# Mutating a nanobody against a Rhizobium RES family NAD+ phosphorylase

A tryptophan on a helix is the landmark of this site on the target, a RES family NAD+ phosphorylase from Rhizobium. Leucines and alanines surround it, beside loops carrying a histidine and several aspartates. The binder is a 114-residue nanobody.

Target sequence: MDLDPKELIFGRPGHTFINAAFTYTRPGGNRFNDDERGAWYCAFQTKTALAEVSFHLTRELEAINRFENVTDYAELMADFVGQFHDLRGKDFATDPSLSADPMVAYPAGQALAKWLRKEKDSPGLIYPSVRSIGGTCLVAFHPSLVQNLRQGAIWRLEWQGTPKPEITRL

Starting binder: DVQLQESGGGLVQAGGSLRLSCAASGSILSLDFMGWWRQAPGKEREFVARIIGEDTKFLADSVKGRFTISIDSAENTLALQMNRLKPEDTAVYYCFAFLFRGYWGQGTQVTVSS

A model of the two together, with the target as the first chain:
């Protein structure tokens, strides 16, 4: 576990959700974290966040070849302060960490993020969404960076036999 | 602000070798990371290689086994050693440095003749 328990936060609304994102990792990690330490992933626009979660759940449904599912997502809003490393820019878009293919992106992005976090004291990254053209994502490397957590709308994603979900605001 | 200057481009026959260098205006060890991109005529600029620190290297599949990226701390330069060059490697090669944002050199032409 590459997460020091002293980094966990308490006494802040939503701290359980925040701490969980850094404590519970998926096998093989994600674009900018390995499976030894989590991170907080979000988007600057609801549309972008929906595209990101749709992609990931659709991959899970595709793996079992069943596109019958209803999942409700609570939109969580947060604020961030800090000088984030900014990977936006059309010429950087071909960097392997920004590939749409997780098999290419995860090794490259995890190595970059770990270096920036550990050796350059980076608070996190701002980067273009690979799932929503024109969308912007943010990953925060420390629980303390997630501030003023609050709930927005609830969104229903429903797959009805095809890999494309219907998305409705509840 | 980071200023980058490439050198070492030129004309070379297929199967040959070429070594590109990139000098930075300050210590390259203070940068977040560096790399090389290239742009062939009529194509988008594409990733070639990236180095993080001194030993974490990523190369595009099209150049793996042929190209090597390294930092020369004594010369304060980023290098790209290109071996077994092919005509499809013909491009302008750009040095890239990242320090909170990206910075580009002016590019150096590499032309590989058959």
């Amino acid at each position: 576990m590459d997460l020091d328990p002293k980094e966990l936060i308490f006494g802040r609304p939503g701290h359980t959700f925040i701490n969980a994102a850094f404590t519970y990792t998926r096998p093989g990690g994600n674009r900018f974290n390995d499976d030894e330490r989590g991170a907080w992933y979000c988007a600057f626009q609801t549309k972008t966040a929906l595209a990101e979660v749709s992609f990931h759940l659709t991959r899970e449904l595709e793996a079992i070849n069943r596109f019958e599912n209803v999942t409700d997502y609570a939109e969580l809003m947060a604020d961030f302060v800090g000088q984030f490393h900014d990977l936006r820019g059309k010429d950087f878009a071909t960097d392997p960490s920004l590939s749409a293919d997780p098999m290419v992106a995860y090794p490259a992005g995890q190595a970059l993020a770990k270096w920036l976090r550990k050796e350059k004291d980076s608070p996190g990254l701002i980067y273009p969404s690979v799932r929503s053209i024109g969308g912007t994502c943010l990953v925060a490397f420390h629980p303390s960076l997630v501030q003023n957590l609050r709930q927005g709308a609830i969104w229903r994603l429903e797959w009805q036999g095809t890999p494309k979900p219907e998305i409705t605001r509840l | 602000d980071v200023q980058l200057q490439e050198s070492g481009g030129g004309l070379v026959q297929a199967g040959g070798s070429l070594r590109l260098s990139c000098a930075a205006s300050g210590s390259i060890l203070s940068l977040d990371f560096m790399g090389w991109w290239r742009q062939a005529p009529g194509k988008e600029r594409e990733f070639v290689a990236r180095i993080i620190g001194e030993d974490t290297k990523f190369l595009a599949d099209s150049v793996k086994g042929r190209f090597t990226i390294s930092i020369d701390s004594a010369e304060n330069t980023l290098a790209l050693q290109m071996n077994r060059l092919k005509p499809e490697d013909t491009a302008v090669y750009y040095c890239f440095a990242f320090l909170f944002r990206g910075y580009w050199g002016q590019g150096t032409q590499v032309t590989v003749s058959s």

Every structure and effect on binding here is a computed, presumably reasonable guess, and none is measured. Numbering runs sequentially along each chain rather than by an antibody scheme. Mutations are always in the binder, and each mutant is built on, and compared with, the best design so far.

## 1. Mutant D32->T

Q: Is binding lost with D32->T?

A: Yes, predicted binding declines sharply. In CDR1, D32 hydrogen-bonds to target H85, makes a backbone hydrogen bond with target W115 and rests against target L116. With threonine, no reliable binding pose emerges. A neutral, branched side chain may suit this spot less than a compact carboxylate.

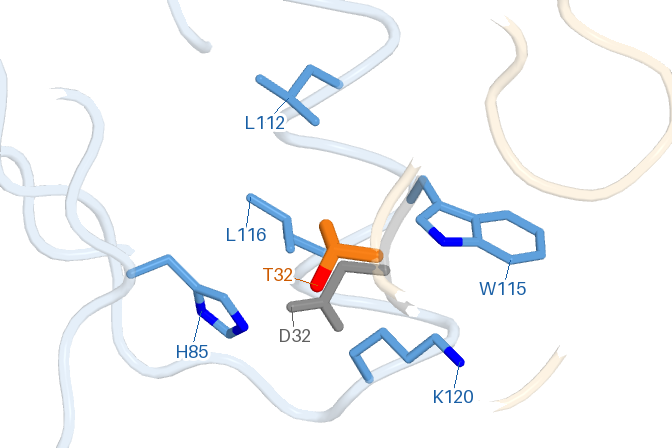
D32->T near target H85, W115 and L116, with the old side chain gray, the new one orange and target residues blue. These views use one predicted model apiece and draw its polar contacts as dashes; the description keeps to bonds found in a majority of the models.

## 2. Mutant F98->W

Q: Is F98->W expected to increase affinity for the target?

A: No; essentially no change is expected. In CDR3, phenylalanine lies against target H85 and L87, whereas tryptophan meets target F92. Binder D32, F96 and F100 lose contacts with target H85, F92 and Q83, respectively. The larger ring seems merely to trade contacts, so F98 stays.

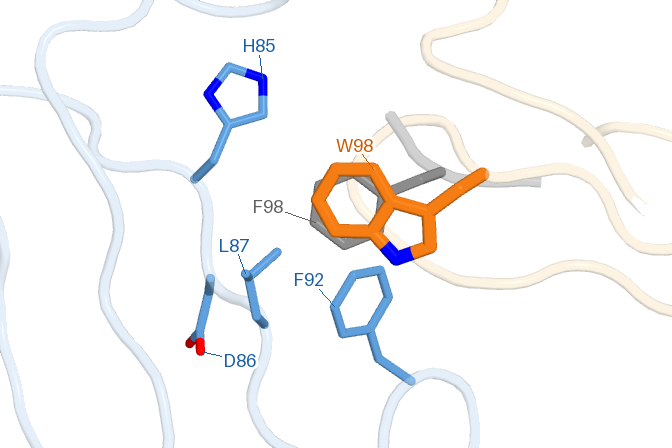
F98->W with target H85, D86, L87 and F92.

## 3. Mutant D32->Q, F100->K

Q: Does the mutant with D32->Q and F100->K gain or lose affinity?

A: It loses predicted affinity. The mutations replace the aspartate bonded to target H85 and a CDR3 ring lying against target Q83 and H85. The resulting pose is uncertain, and neither mutation can be blamed alone.

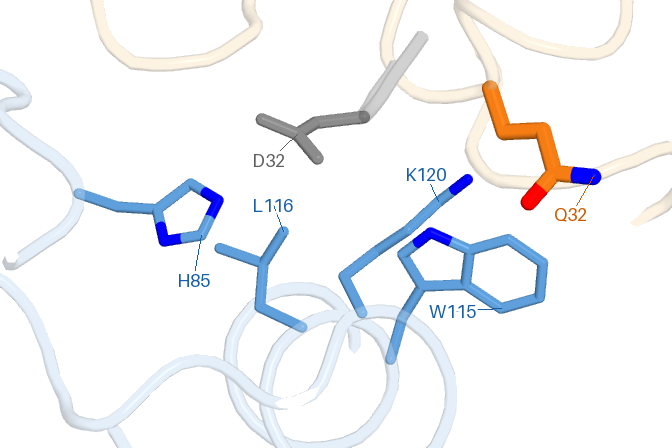
D32->Q overlaid on the earlier design's pose, near target H85, W115 and L116.

## 4. Mutant R50->A

Q: Is binding lost with R50->A?

A: Yes, modelled binding falls steeply. R50, in CDR2, forms a salt bridge with target D95. Alanine has neither the reach nor the charge for this, which may explain why the mutant finds no convincing placement.

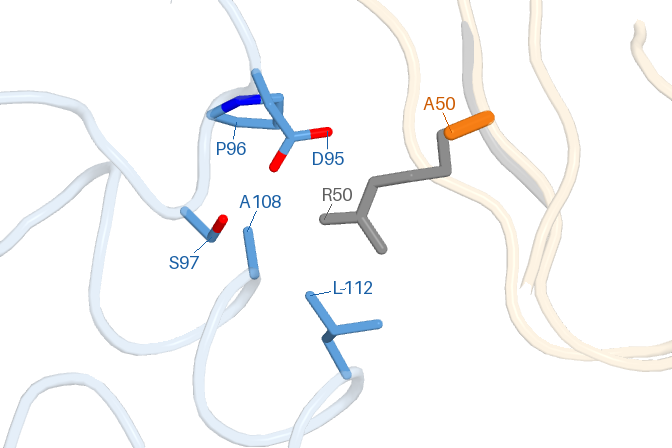
R50->A overlaid on the earlier design's pose, near target D95, A108 and L112.

## 5. Mutant T56->D, F58->L

Q: Are T56->D and F58->L expected to increase affinity?

A: No; about the same affinity is expected. In CDR2, position 56 only grazes target A111 with either side chain. F58 covers target P107, A108 and A111, while leucine meets target P96 and A108.

Binder D32 loses its hydrogen bonds and its contact with target L116, but binder D32, F33 and F98 settle against target W115, perhaps compensating. Neither mutation is kept.

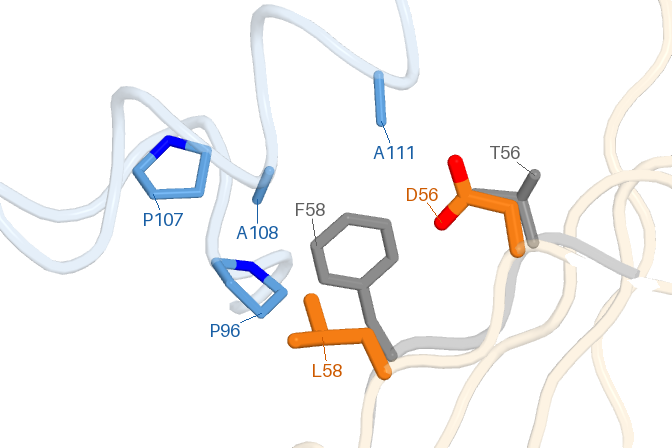
F58->L and T56->D with target P96, P107, A108 and A111.

## 6. Mutant D32->Y

Q: Does the D32->Y mutant gain or lose affinity?

A: It loses a great deal of predicted affinity. Aspartate fits among target H85, W115 and L116, but tyrosine yields no trustworthy pose. As with threonine, the missing carboxylate may matter, and the ring could add crowding.

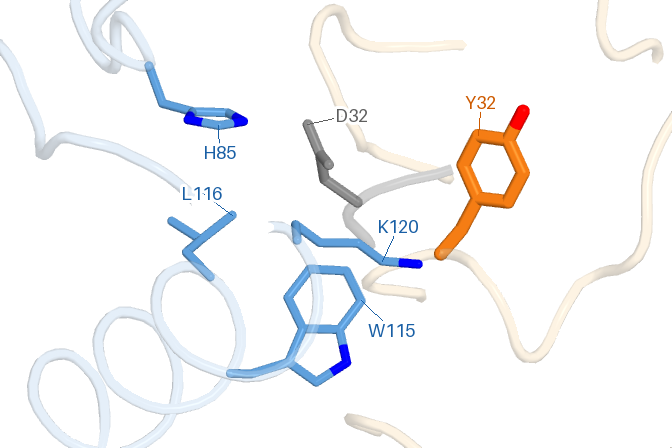
D32->Y beside target H85, W115, L116 and K120.

## 7. Mutant R50->L

Q: Is binding lost with R50->L?

A: Yes, computed binding declines heavily. Leucine offers more bulk than alanine but still cannot pair with target D95, and the binder's placement is again doubtful. Nonpolar bulk apparently cannot replace the salt bridge.

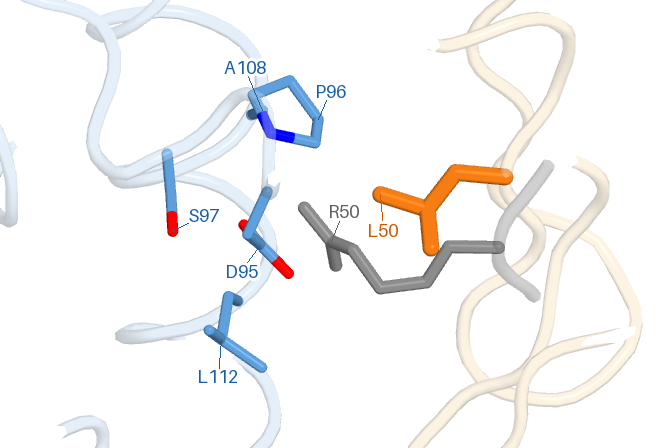
R50->L near target D95, P96, A108 and L112.

## 8. Mutant L29->Y, F100->I

Q: Are L29->Y and F100->I expected to increase affinity?

A: No; little change is expected. Position 29, in CDR1, hydrogen-bonds to target K120 through its backbone, and tyrosine preserves that bond. Isoleucine at 100 still touches target Q83, but exchanges contact with target H85 for a bond between its backbone and that of target D86. Both positions look tolerant, and the starting binder remains the best design so far.

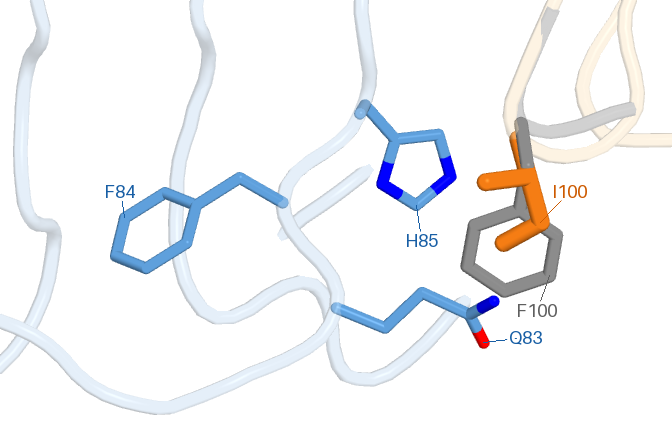
F100->I with target Q83, F84 and H85.

## 9. Mutant I52->V, F100->H

Q: Does the mutant with I52->V and F100->H gain or lose affinity?

A: It gains greatly in predicted affinity. In CDR2, I52 touches target A111, L112 and W115. The smaller valine keeps only the W115 contact, while binder R50 now leans on target L112. Histidine at 100 just brushes target H85 and D86, giving up phenylalanine's packing.

Trimming position 52 may let the arginine settle against the helix, but the mutations arrive together, so neither earns sole credit. Both are carried forward.

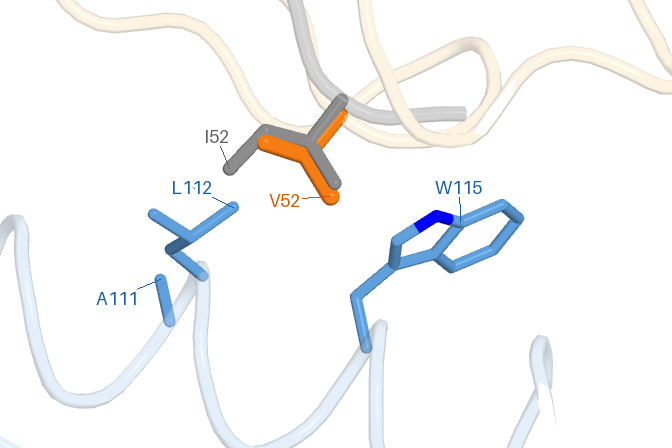
I52->V beside target A111, L112 and W115.

## 10. Mutant R50->M

Q: Is binding lost with R50->M?

A: Yes, predicted binding drops drastically. In the best design so far, R50 lies against target D95 and L112, forms its salt bridge and hydrogen-bonds to the backbone of target A108. Methionine is long and flexible, yet gives no dependable pose. Together with alanine and leucine, this suggests that arginine's charged, hydrogen-bonding tip is what matters.

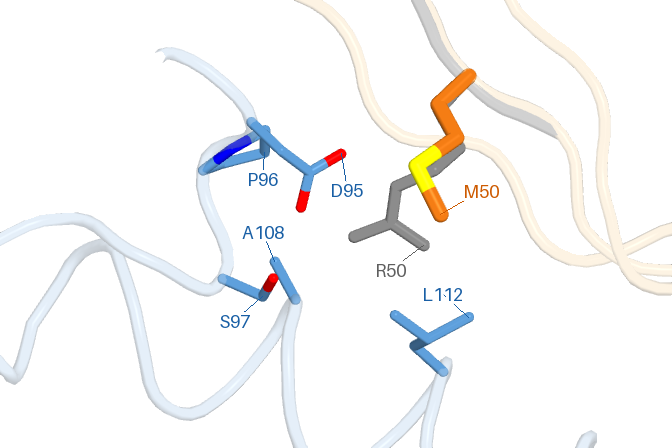
R50->M overlaid on the earlier design's pose, near target D95, A108 and L112.

## 11. Mutant L29->D

Q: Is L29->D expected to increase affinity?

A: Yes, an increase is expected. The backbone hydrogen bond to target K120 persists, and binder framework residue W104 gains contact with target F92. Aspartate may suit solvent or the lysine's charge better than leucine does, though no salt bridge appears and the local contacts do not explain the gain. The mutation is kept.

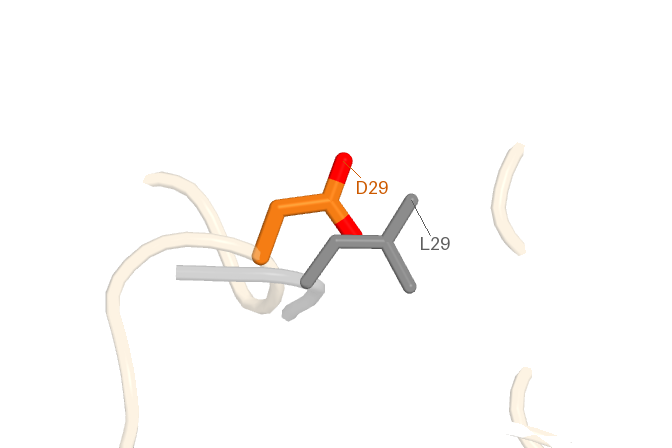
L29->D, with no target residue close enough to be drawn.

## 12. Mutant S30->Y, F98->E

Q: Does the mutant with S30->Y and F98->E gain or lose affinity?

A: It suffers a large loss of computed affinity. Beforehand, S30 in CDR1 only skims target K120, while F98 rests on target H85, D86 and L87. The mutant cannot be placed with confidence. Glutamate may be unwelcome beside an aspartate and a leucine, but the tyrosine could also contribute.

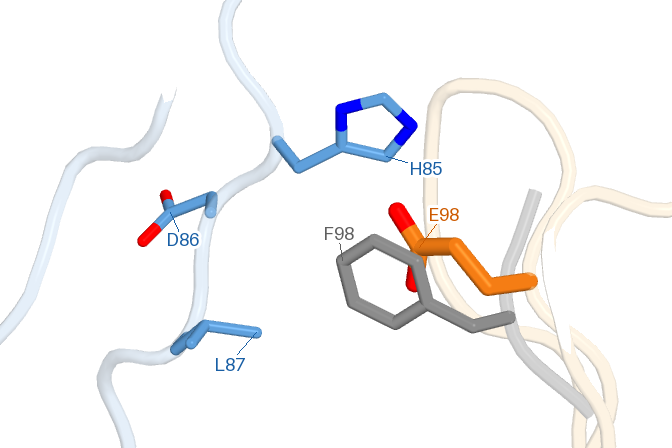
F98->E near target H85, D86 and L87.

## 13. Mutant D32->R

Q: Is binding lost with D32->R?

A: Yes, modelled binding is far weaker. Arginine lies against target W115 without aspartate's hydrogen bonds. Binder D29 and L31 lose their backbone bonds to target K120, and binder W37 leaves target F92. New contacts, from binder F98 to target F92 and binder W104 to target D91, do not compensate. The long, positive side chain probably dislodges CDR1.

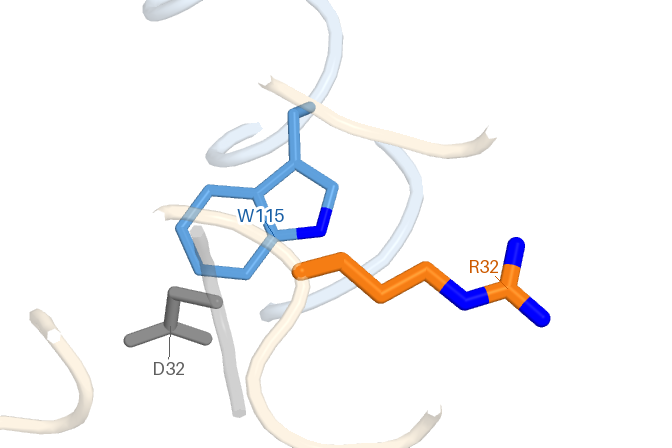
D32->R beside target W115, with the old binder overlaid on the new pose.

## 14. Mutant F98->L

Q: Is F98->L expected to increase affinity?

A: Yes, higher affinity is expected. Leucine retains phenylalanine's contacts with target H85 and L87 but no longer touches target D86. Since tryptophan brings no benefit, a compact hydrophobic side chain may fit this loop best. The mutation joins the best design so far.

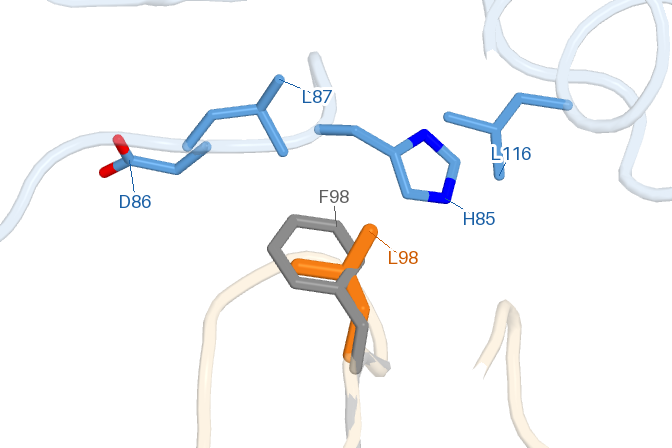
F98->L with target H85, D86, L87 and L116.

## 15. Mutant F33->S

Q: Does the F33->S mutant gain or lose affinity?

A: It loses predicted affinity by a wide margin. F33, in CDR1, spans target F92 and L112, whereas serine scarcely reaches the latter. Binder framework residues R45, F47 and W104 also lose contacts with target T94, D95 and F92, respectively. The ring seems to fill a hydrophobic space and steady its surroundings, and F33 stays.

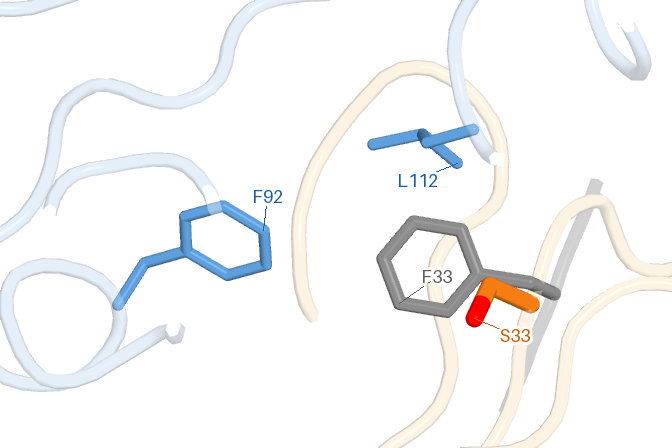
F33->S with target F92 and L112.

## What this target wants from a binder

The best design overall carries L29->D, I52->V, F98->L and F100->H. It is predicted to bind far better than the start, with a confidently modelled interface.

Final binder: DVQLQESGGGLVQAGGSLRLSCAASGSIDSLDFMGWWRQAPGKEREFVARIVGEDTKFLADSVKGRFTISIDSAENTLALQMNRLKPEDTAVYYCFALLHRGYWGQGTQVTVSS

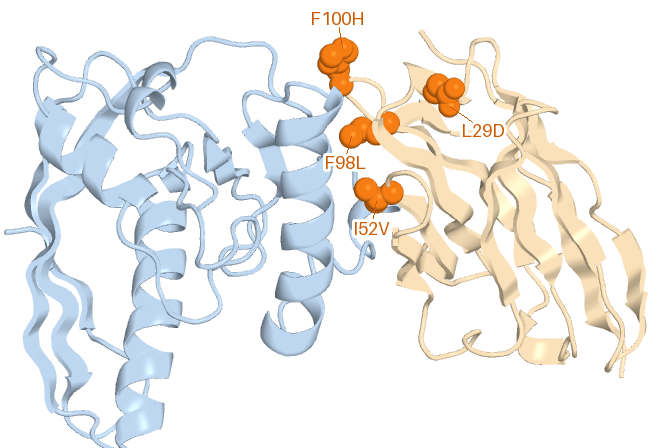
The final complex, with the target pale blue, the binder pale orange and the mutated side chains as orange spheres.

The predictions favor keeping binder D32, R50 and F33 as anchors: a short acid beside target H85, an arginine paired with target D95, and a large hydrophobic ring across target F92 and L112. Binder framework residues W37, R45, F47 and W104 line the target stretch from D91 to P96, though their importance is untested.

Around the anchors, the predictions favor leucine at binder position 98, aspartate at 29, and valine at 52 combined with histidine at 100. They disfavor uncharged replacements at 50, neutral or positive ones at 32, a small polar residue at 33, and glutamate at 98 combined with tyrosine at 30.